Designing a minibinder against a CheY-like chemotaxis protein

Target, a CheY-like chemotaxis protein from Sphingomonadaceae: MAFFQDETGFPPGYTILLVEDDPLVARVASDQLESIGCTVAHIAASAEAAIRWIDADGDVDMVFSDIVMPGMNGVALATYLAERRPEISVLLTTGYGSSLLQEQARQFQVIGKPWQSADVALAIGGMAGKPVMQQPVLRA

Starting binder, 64 residues: MSIKEKTIEAAKRFKKLAEKYGKESYFDFLKRQVEKIKKAKTDDEFEQIYYTIEFVKNYIEEND

Structure prediction before any mutation:
């Protein structure tokens, strides 16, 4: 049986590092991301843990991070990655918290909670510099 | 109603949801959010907590 899927707006096997300090929120987010065909390659409970994973040869298409976390916030993480690993896309999410953090985050893609998996798919499809693929849609 | 009051009400609604399902992970999540509410000082902090509670609640109600 030939296997064909409708495209969700990004390549199959799109890999994500999920950064989320609350384990239940992380599970909910993982389930939703996987429902649209993404692979959650790793979950980091802090920005510092995410940086350690990336610096230890971690590789993903995108980092999806909450902005508000204990310790280093998601904007600081995104800024670090933009300097050191600019090929990795960053998507930030927030519960409509700090206006100051949202202002500092405006150079990055941000989606609000509650988000749906379709919001993530749209954000991924809209990001510039899909770095290794010149075709944003894979043939079935 | 203030965002602090909305957040407290969201936590109260989540408590009823957790009681309905009886899952320890839901009560653990609620406990973590209540601790954040106790420490919060700004409207932005309360908004973050509010929408985090709503994010999880909406998922549970859609996928129960």
């Amino acid at each position: 049986m030939a296997f064909f899927q409708d495209e969700t707006g990004f390549p199959p096997g799109y890999t994500i590092l999920l950064v989320e300090d609350d384990p239940l929120v992380a599970r909910v987010a993982s389930d939703q991301l996987e429902s649209i065909g993404c692979t959650v390659a790793h979950i980091a409970a802090s920005a510092e843990a995410a940086i350690r994973w990336i610096d230890a040869d971690g590789d993903v298409d995108m980092v999806f991070s909450d902005i508000v976390m204990p310790g280093m916030n998601g904007v600081a993480l995104a800024t670090y990655l933009a300097e050191r690993r600019p090929e990795i896309s960053v998507l930030l999410t927030t519960g409509y918290g700090s206006s100051l953090l949202q202002e500092q985050a405006r150079q990055f893609q941000v989606i609000g909670k509650p988000w749906q998996s379709a919001d993530v798919a749209l954000a991924i499809g809209g990001m510039a510099g899909k770095p290794v693929m010149q075709q944003p849609v894979l043939r079935a | 109603m203030s965002i602090k009051e909305k957040t407290i009400e969201a936590a109260k609604r989540f408590k009823k949801l957790a009681e309905k399902y009886g899952k320890e992970s839901y009560f653990d999540f609620l406990k973590r959010q209540v601790e954040k509410i106790k420490k919060a000082k700004t409207d932005d902090e309360f908004e973050q907590i509010y929408y985090t509670i709503e994010f999880v609640k909406n998922y549970i109600e859609e996928n129960d």

The site on the target includes a largely hydrophobic helical surface (P23, L24, V25, V28, A29), flanked by D21 and D22 at one end and D31 and Q32 at the other. Nearby lie the target's D66, V68 and T94, its loop from G95 to S99, and a loop carrying K113, P114 and W115.

The starting binder presents Y26, F29, R32, Q33 and K36 from helix 2, and D44, Y51, F55, V56 and Y59 from helix 3. Each variant mutates the working design, meaning the best binder so far, and is compared with it. All structures and outcomes here come from computation, not from experiment.

1. Does Y51Q improve or worsen binding to the target? Result: Neither; the prediction is neutral. On helix 3, the binder's tyrosine lies against target Y96, K113 and P114. Glutamine keeps only the K113 contact, while binder E47 settles against target G95 and Y96, which may offset the loss. The starting binder remains the working design.

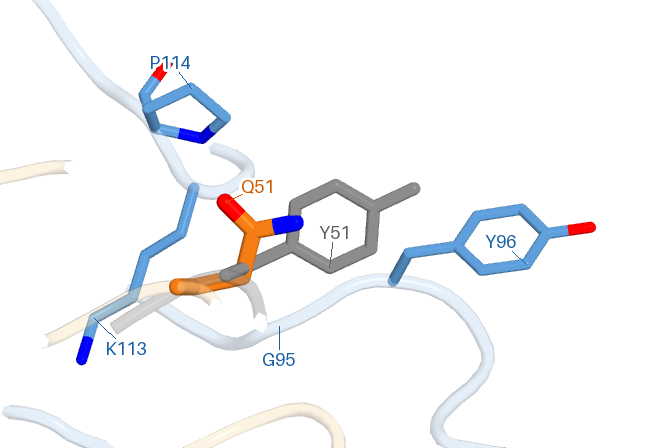
Y51Q beside target G95, Y96, K113 and P114, with the old side chain in gray, the new one in orange and target residues in blue. These views use one predicted model apiece and draw its polar contacts as dashes; the text counts only contacts that most of the models share.

2. Could R32N, K36R and E47D together boost affinity for the target? Result: No, they are predicted to reduce it. On helix 2, N32 has only a hydrogen bond to target D22, where arginine has a salt bridge and also touches target P23. R36 loses the lysine's salt bridge to target D21, and position 47 on helix 3 stays marginal. Lost charge pairing is a plausible cause, though no mutation is isolated. None is kept.

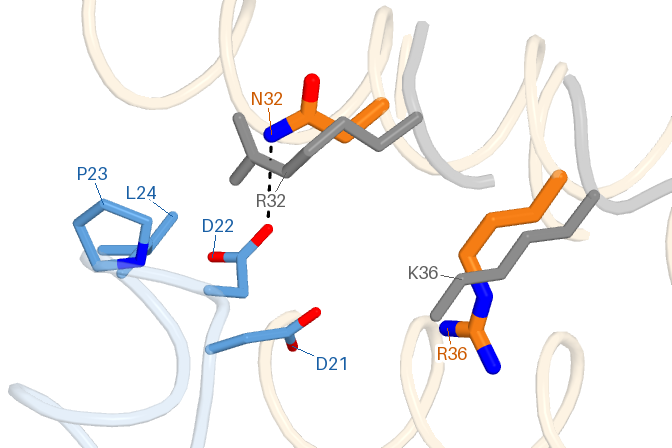
R32N and K36R with target D21, D22, P23 and L24.

3. After S2T, Q48E and E54M, does the binder hold the target more or less avidly? Result: More avidly, by prediction. On helix 3, Q48 only grazes the target, whereas E48 forms a salt bridge with target K113, hydrogen bonds to T94 and the G95 backbone, and rests against V68. These gains may outweigh its closeness to the like charge of target D66. Binder positions 2 (in a loop) and 54 (on helix 3) make no lasting contact before or after, so E48 is a likely but unproven contributor. All three mutations carry forward.

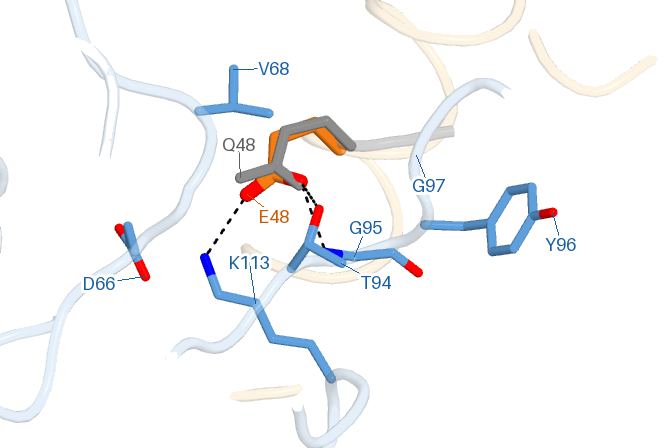
Q48E among target D66, V68, T94, G95 and K113.

4. Does R32N on its own improve or worsen binding? Result: It is predicted to worsen it greatly. The arginine on helix 2 pairs with target D22 and leans on P23. With asparagine, no reliable binding arrangement emerges, so its contacts are unknown. A short, neutral side chain probably cannot replace that reach and charge. The working design keeps R32.

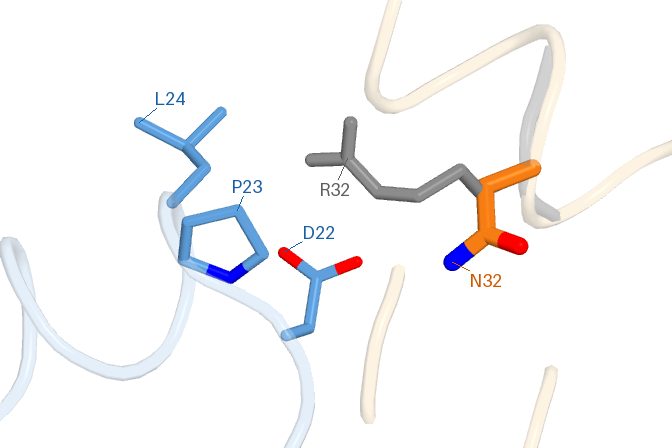
R32N overlaid on the working design's pose, near target D22, P23 and L24.

5. Could Y59H strengthen binding to the target? Result: No, modelled binding falls sharply. The tyrosine on helix 3 lies across target V28, D31 and Q32 and hydrogen bonds to D31. The histidine variant cannot be placed on the target with confidence. Its smaller ring may be unable to supply both the packing and the hydrogen bond. Y59 stays.

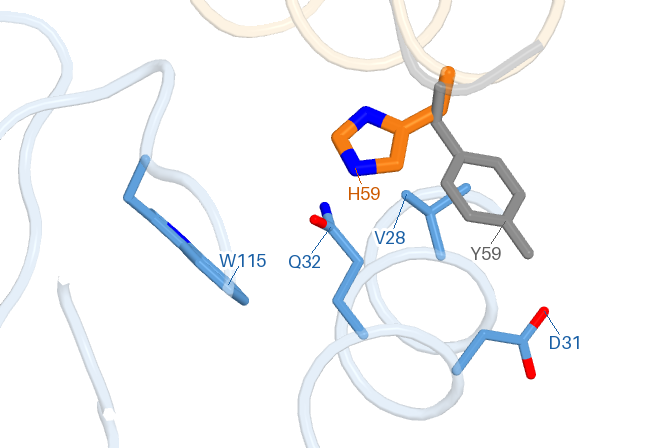
Y59H overlaid on the working design's pose, near target V28, D31, Q32 and W115.

6. After E47Q, is the target bound more or less tightly? Result: More tightly, in the model. On helix 3, glutamate rests against target Y96, while glutamine contacts target G95 and hydrogen bonds to its backbone. Binder D44 gains contact with target Y96 and a bond to the G97 backbone, and binder Y26 meets target L24, although binder E48 loses its bond to target T94. Removing a negative charge from this acidic stretch of the binder may help it settle against the loop. Q47 joins the working design.

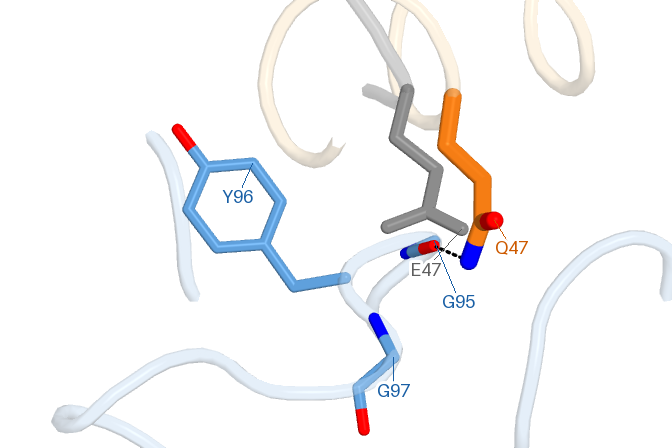
E47Q beside target G95, Y96 and G97.

7. Does D44E improve or worsen binding? Result: It worsens predicted binding. The aspartate on helix 3 touches target Y96 and S99 and hydrogen bonds to the backbone of G97 and S99. Glutamate touches target G97 and S98 without those bonds. Among other shifts, binder Q47 loses its bond to target G95, while binder E48 regains its bond to target T94. The extra methylene seems to put the carboxylate out of register with the loop. D44 is retained.

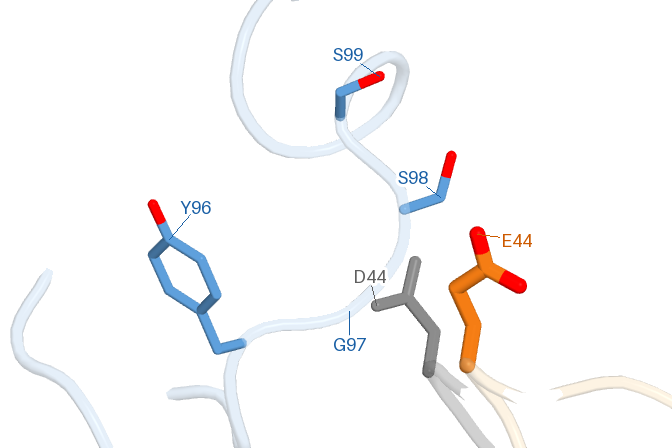
D44E along target Y96, G97, S98 and S99.

8. Could S25E boost the binder's affinity? Result: No, it is expected to stay level. The serine on helix 2 hardly reaches target L24, while glutamate packs against it and forms a salt bridge with target R27. An ion pair at the rim may gain little over the same charges surrounded by water. The mutation is not adopted.

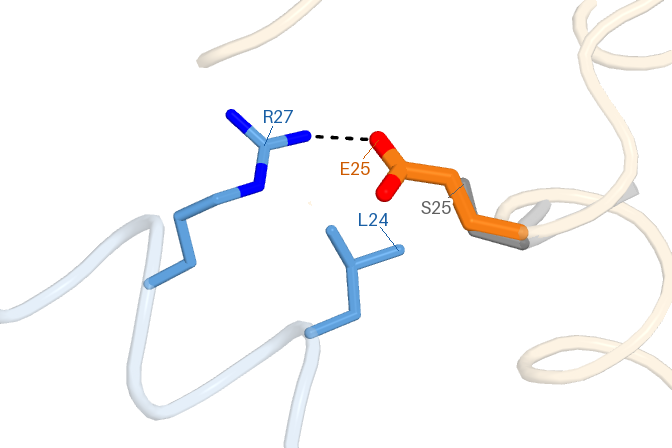
S25E with target L24 and R27.

9. After D44T, does the binder engage the target more or less avidly? Result: Less avidly, the prediction suggests. Threonine keeps contact with target Y96 but lacks the aspartate's hydrogen bonds to the G97 and S99 backbone. Binder Q47 gains contact with target Y96, and binder F55 parts from target Q32. Together with D44E, this suggests that the loop prefers a short carboxylate here. The working design is unchanged.

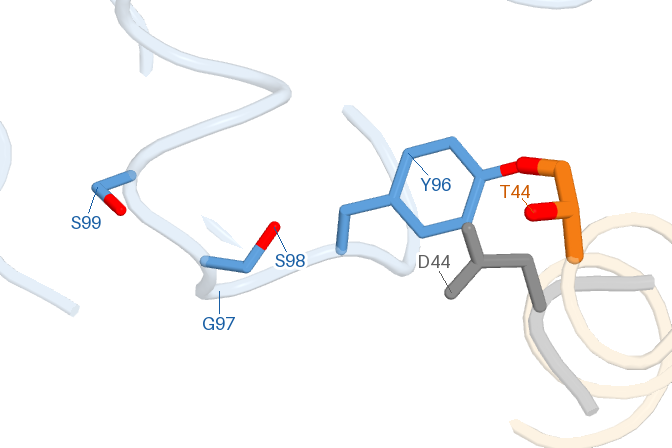
D44T along target Y96, G97, S98 and S99.

10. Does L30H improve or worsen binding? Result: Neither; computed binding is about the same. This helix 2 position has no persistent target contact with either side chain, which may explain the tolerance. Binder D44 picks up target S98 and binder E48 bonds to target T94, without evident benefit. L30 stays.

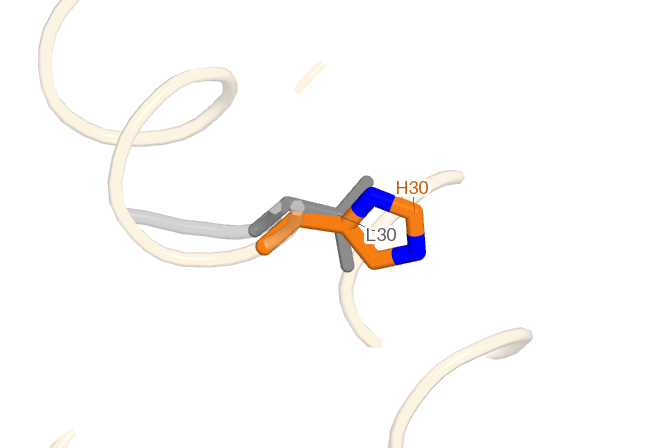
L30H, with no target residue close enough to be drawn.

11. Could Y51L tighten binding to the target? Result: No, it is predicted to weaken it. In the working design, the tyrosine on helix 3 contacts target G95, K113 and P114. Leucine keeps G95 and K113 but no longer reaches P114. It may keep much of the bulk while giving up the favorable fit of a ring against proline. The variant is set aside.

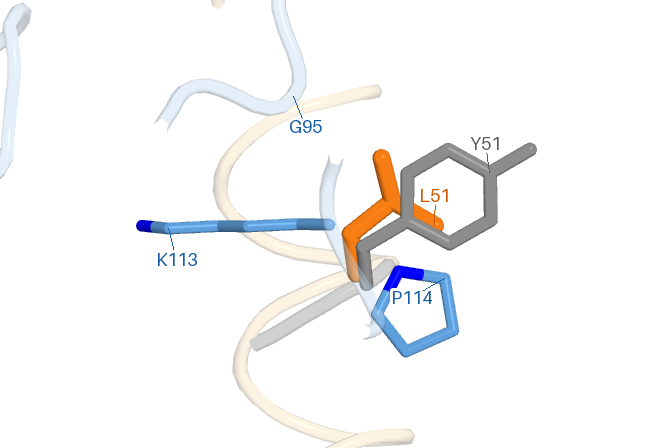
Y51L beside target G95, K113 and P114.

12. After R32K, is the target held more or less firmly? Result: Far less firmly, in the model. Lysine preserves the salt bridge from helix 2 to target D22 but loses contact with P23. Binder D44 also loses its bond to target G97, and binder V56 its contact with target V28. Charge alone appears insufficient, and arginine's longer side chain and flat guanidinium group may matter, though the contacts only partly explain so large a drop. R32 remains.

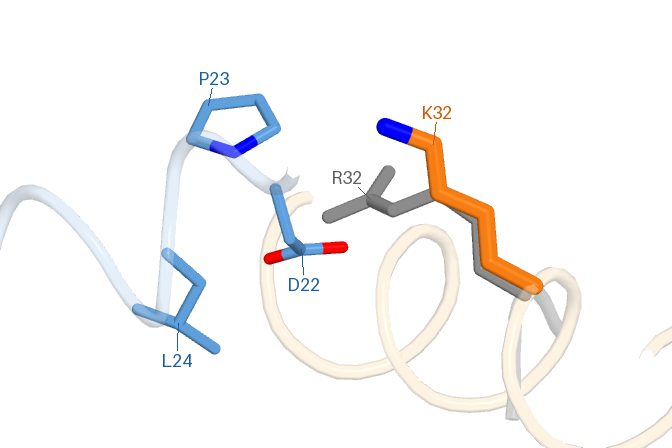
R32K near target D22, P23 and L24.

13. Do Q47E, E48Q and M54E together improve or worsen binding? Result: They worsen it, by prediction. On helix 3, E47 trades the bond to target G95 for contact with Y96. Q48 keeps its own bond to the target's G95 backbone and avoids the like charge of D66, but loses the K113 salt bridge and the packing against V68, Y96 and K113. Position 54 stays out of contact, and binder D44 loses its bond to target G97. The salt bridge may matter, but reversing E47Q could also explain the decline. None is kept.

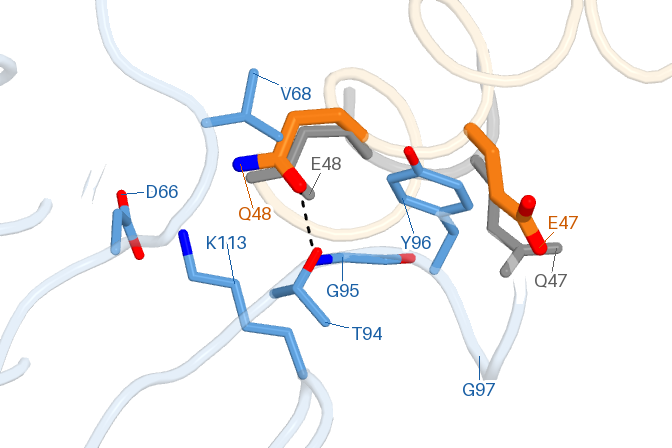
E48Q and Q47E among target D66, V68, G95, Y96 and K113.

14. Could Y51G boost affinity for the target? Result: Yes, predicted binding improves. Glycine gives up the tyrosine's packing against target G95, K113 and P114 and only brushes the last two. Nearby on helix 3, T52 now hydrogen bonds to target K113, E48 bonds to target T94, and Q47 touches target Y96. Binder D44 and Q47 lose their bonds to target G97 and G95, respectively, and binder F55 leaves target Q32. Removing the side chain may let the helix reseat in a way that glutamine and leucine do not allow. G51 carries forward.

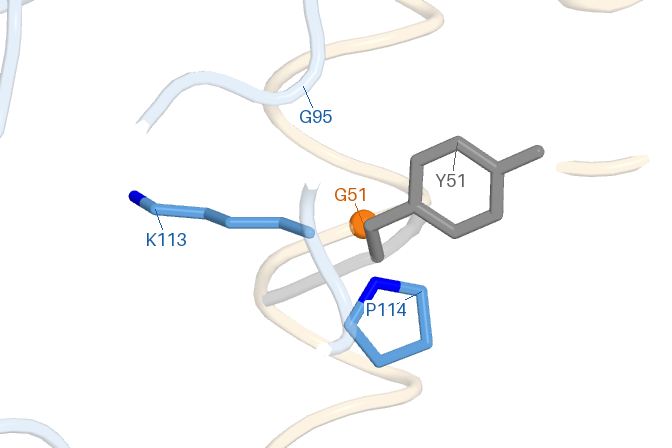
Y51G beside target G95, K113 and P114.

15. After Q47K, does the binder bind more or less avidly? Result: Apparently neither; modelled binding is unchanged. Glutamine lies against target G95 and Y96, whereas lysine reaches G97 and bonds to its backbone. Binder D44 also gains hydrogen bonding to target S99. One set of loop contacts seems to substitute for another. The working design keeps Q47.

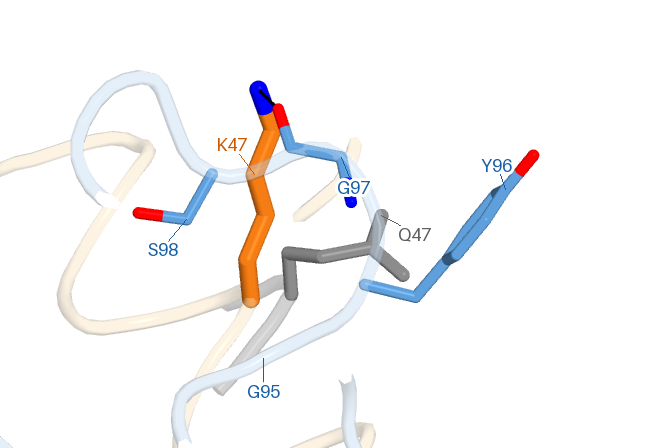
Q47K along target G95, Y96, G97 and S98.

16. Does E62A improve or worsen binding? Result: Neither; it is computed to be neutral. Near the end of helix 3, neither side chain stays in touch with the target. The bond from binder T52 to target K113 disappears without clear cost, suggesting that it is dispensable. E62 is retained.

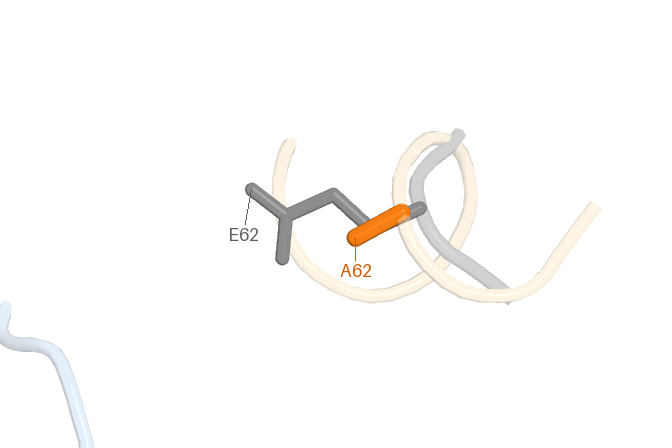
E62A, with no target residue near enough to be shown.

17. Could D44Q, G51W and V56S together strengthen binding? Result: No, they are predicted to weaken it severely. Along helix 3 of the working design, D44 touches target Y96, G51 skims target K113 and P114, and V56 packs against target L24 and V25. The variant has no dependable modelled placement. Tryptophan may crowd the interface and serine may weaken hydrophobic packing, but the three effects cannot be separated. All are discarded.

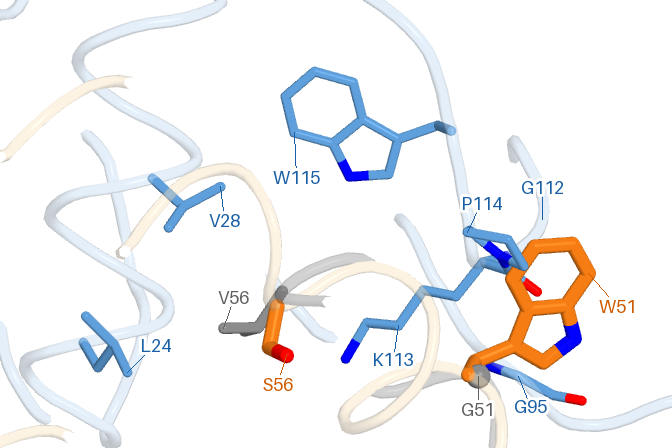
G51W and V56S overlaid on the working design's pose, near target L24, V28, K113, P114 and W115.

18. After M54V, is the target bound more or less tightly? Result: Neither; predicted binding holds steady. Methionine on helix 3 now touches target P114, and valine does the same, so a smaller hydrophobic side chain appears adequate. M54 stays.

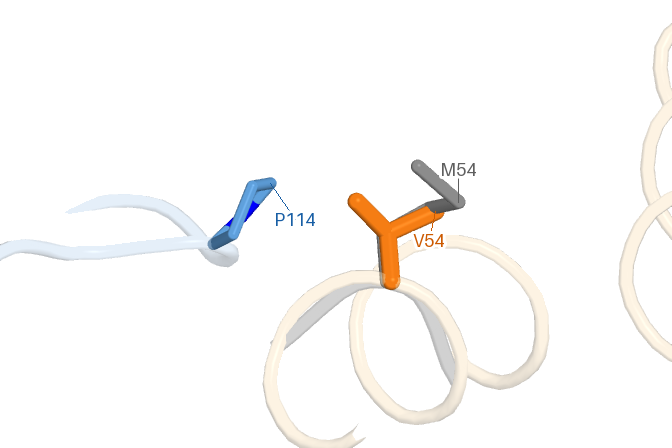
M54V beside target P114.

The best design overall carries S2T, E47Q, Q48E, Y51G and E54M. It is predicted to bind far better than the starting binder, and its interface is modelled with confidence.

Final binder: MTIKEKTIEAAKRFKKLAEKYGKESYFDFLKRQVEKIKKAKTDDEFQEIYGTIMFVKNYIEEND

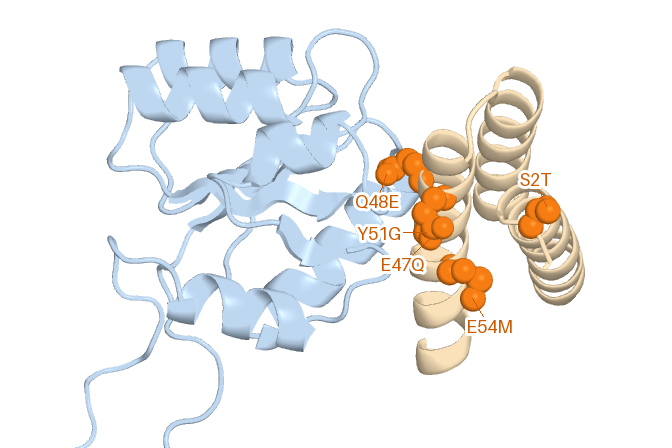
The final complex, with the target in pale blue, the binder in pale orange and side chains that differ from the start as orange spheres.

Against this target, the predictions favor aromatic and aliphatic side chains over the hydrophobic helix. Binder Y26, F29, F55 and V56 cover target L24, V25, V28 and A29, and F55 extends to target P114 and W115, although none of these binder positions is varied alone. At the edges, they strongly favor arginine at binder position 32, against target D22 and P23, and tyrosine at 59, against target V28, D31 and Q32.

Facing the target's loops, the predictions favor aspartate at binder position 44, glutamine or lysine rather than glutamate at 47, and glycine at 51. Glutamate at 48 pairs with target K113 and looks useful, though its evidence comes only from combined mutations. Methionine or valine serves at 54, and the changes tried at 25, 30 and 62 make little difference. The substitutions to avoid, by prediction, are lysine or asparagine at 32, histidine at 59, glutamate or threonine at 44, leucine at 51, and the combination of D44Q, G51W and V56S.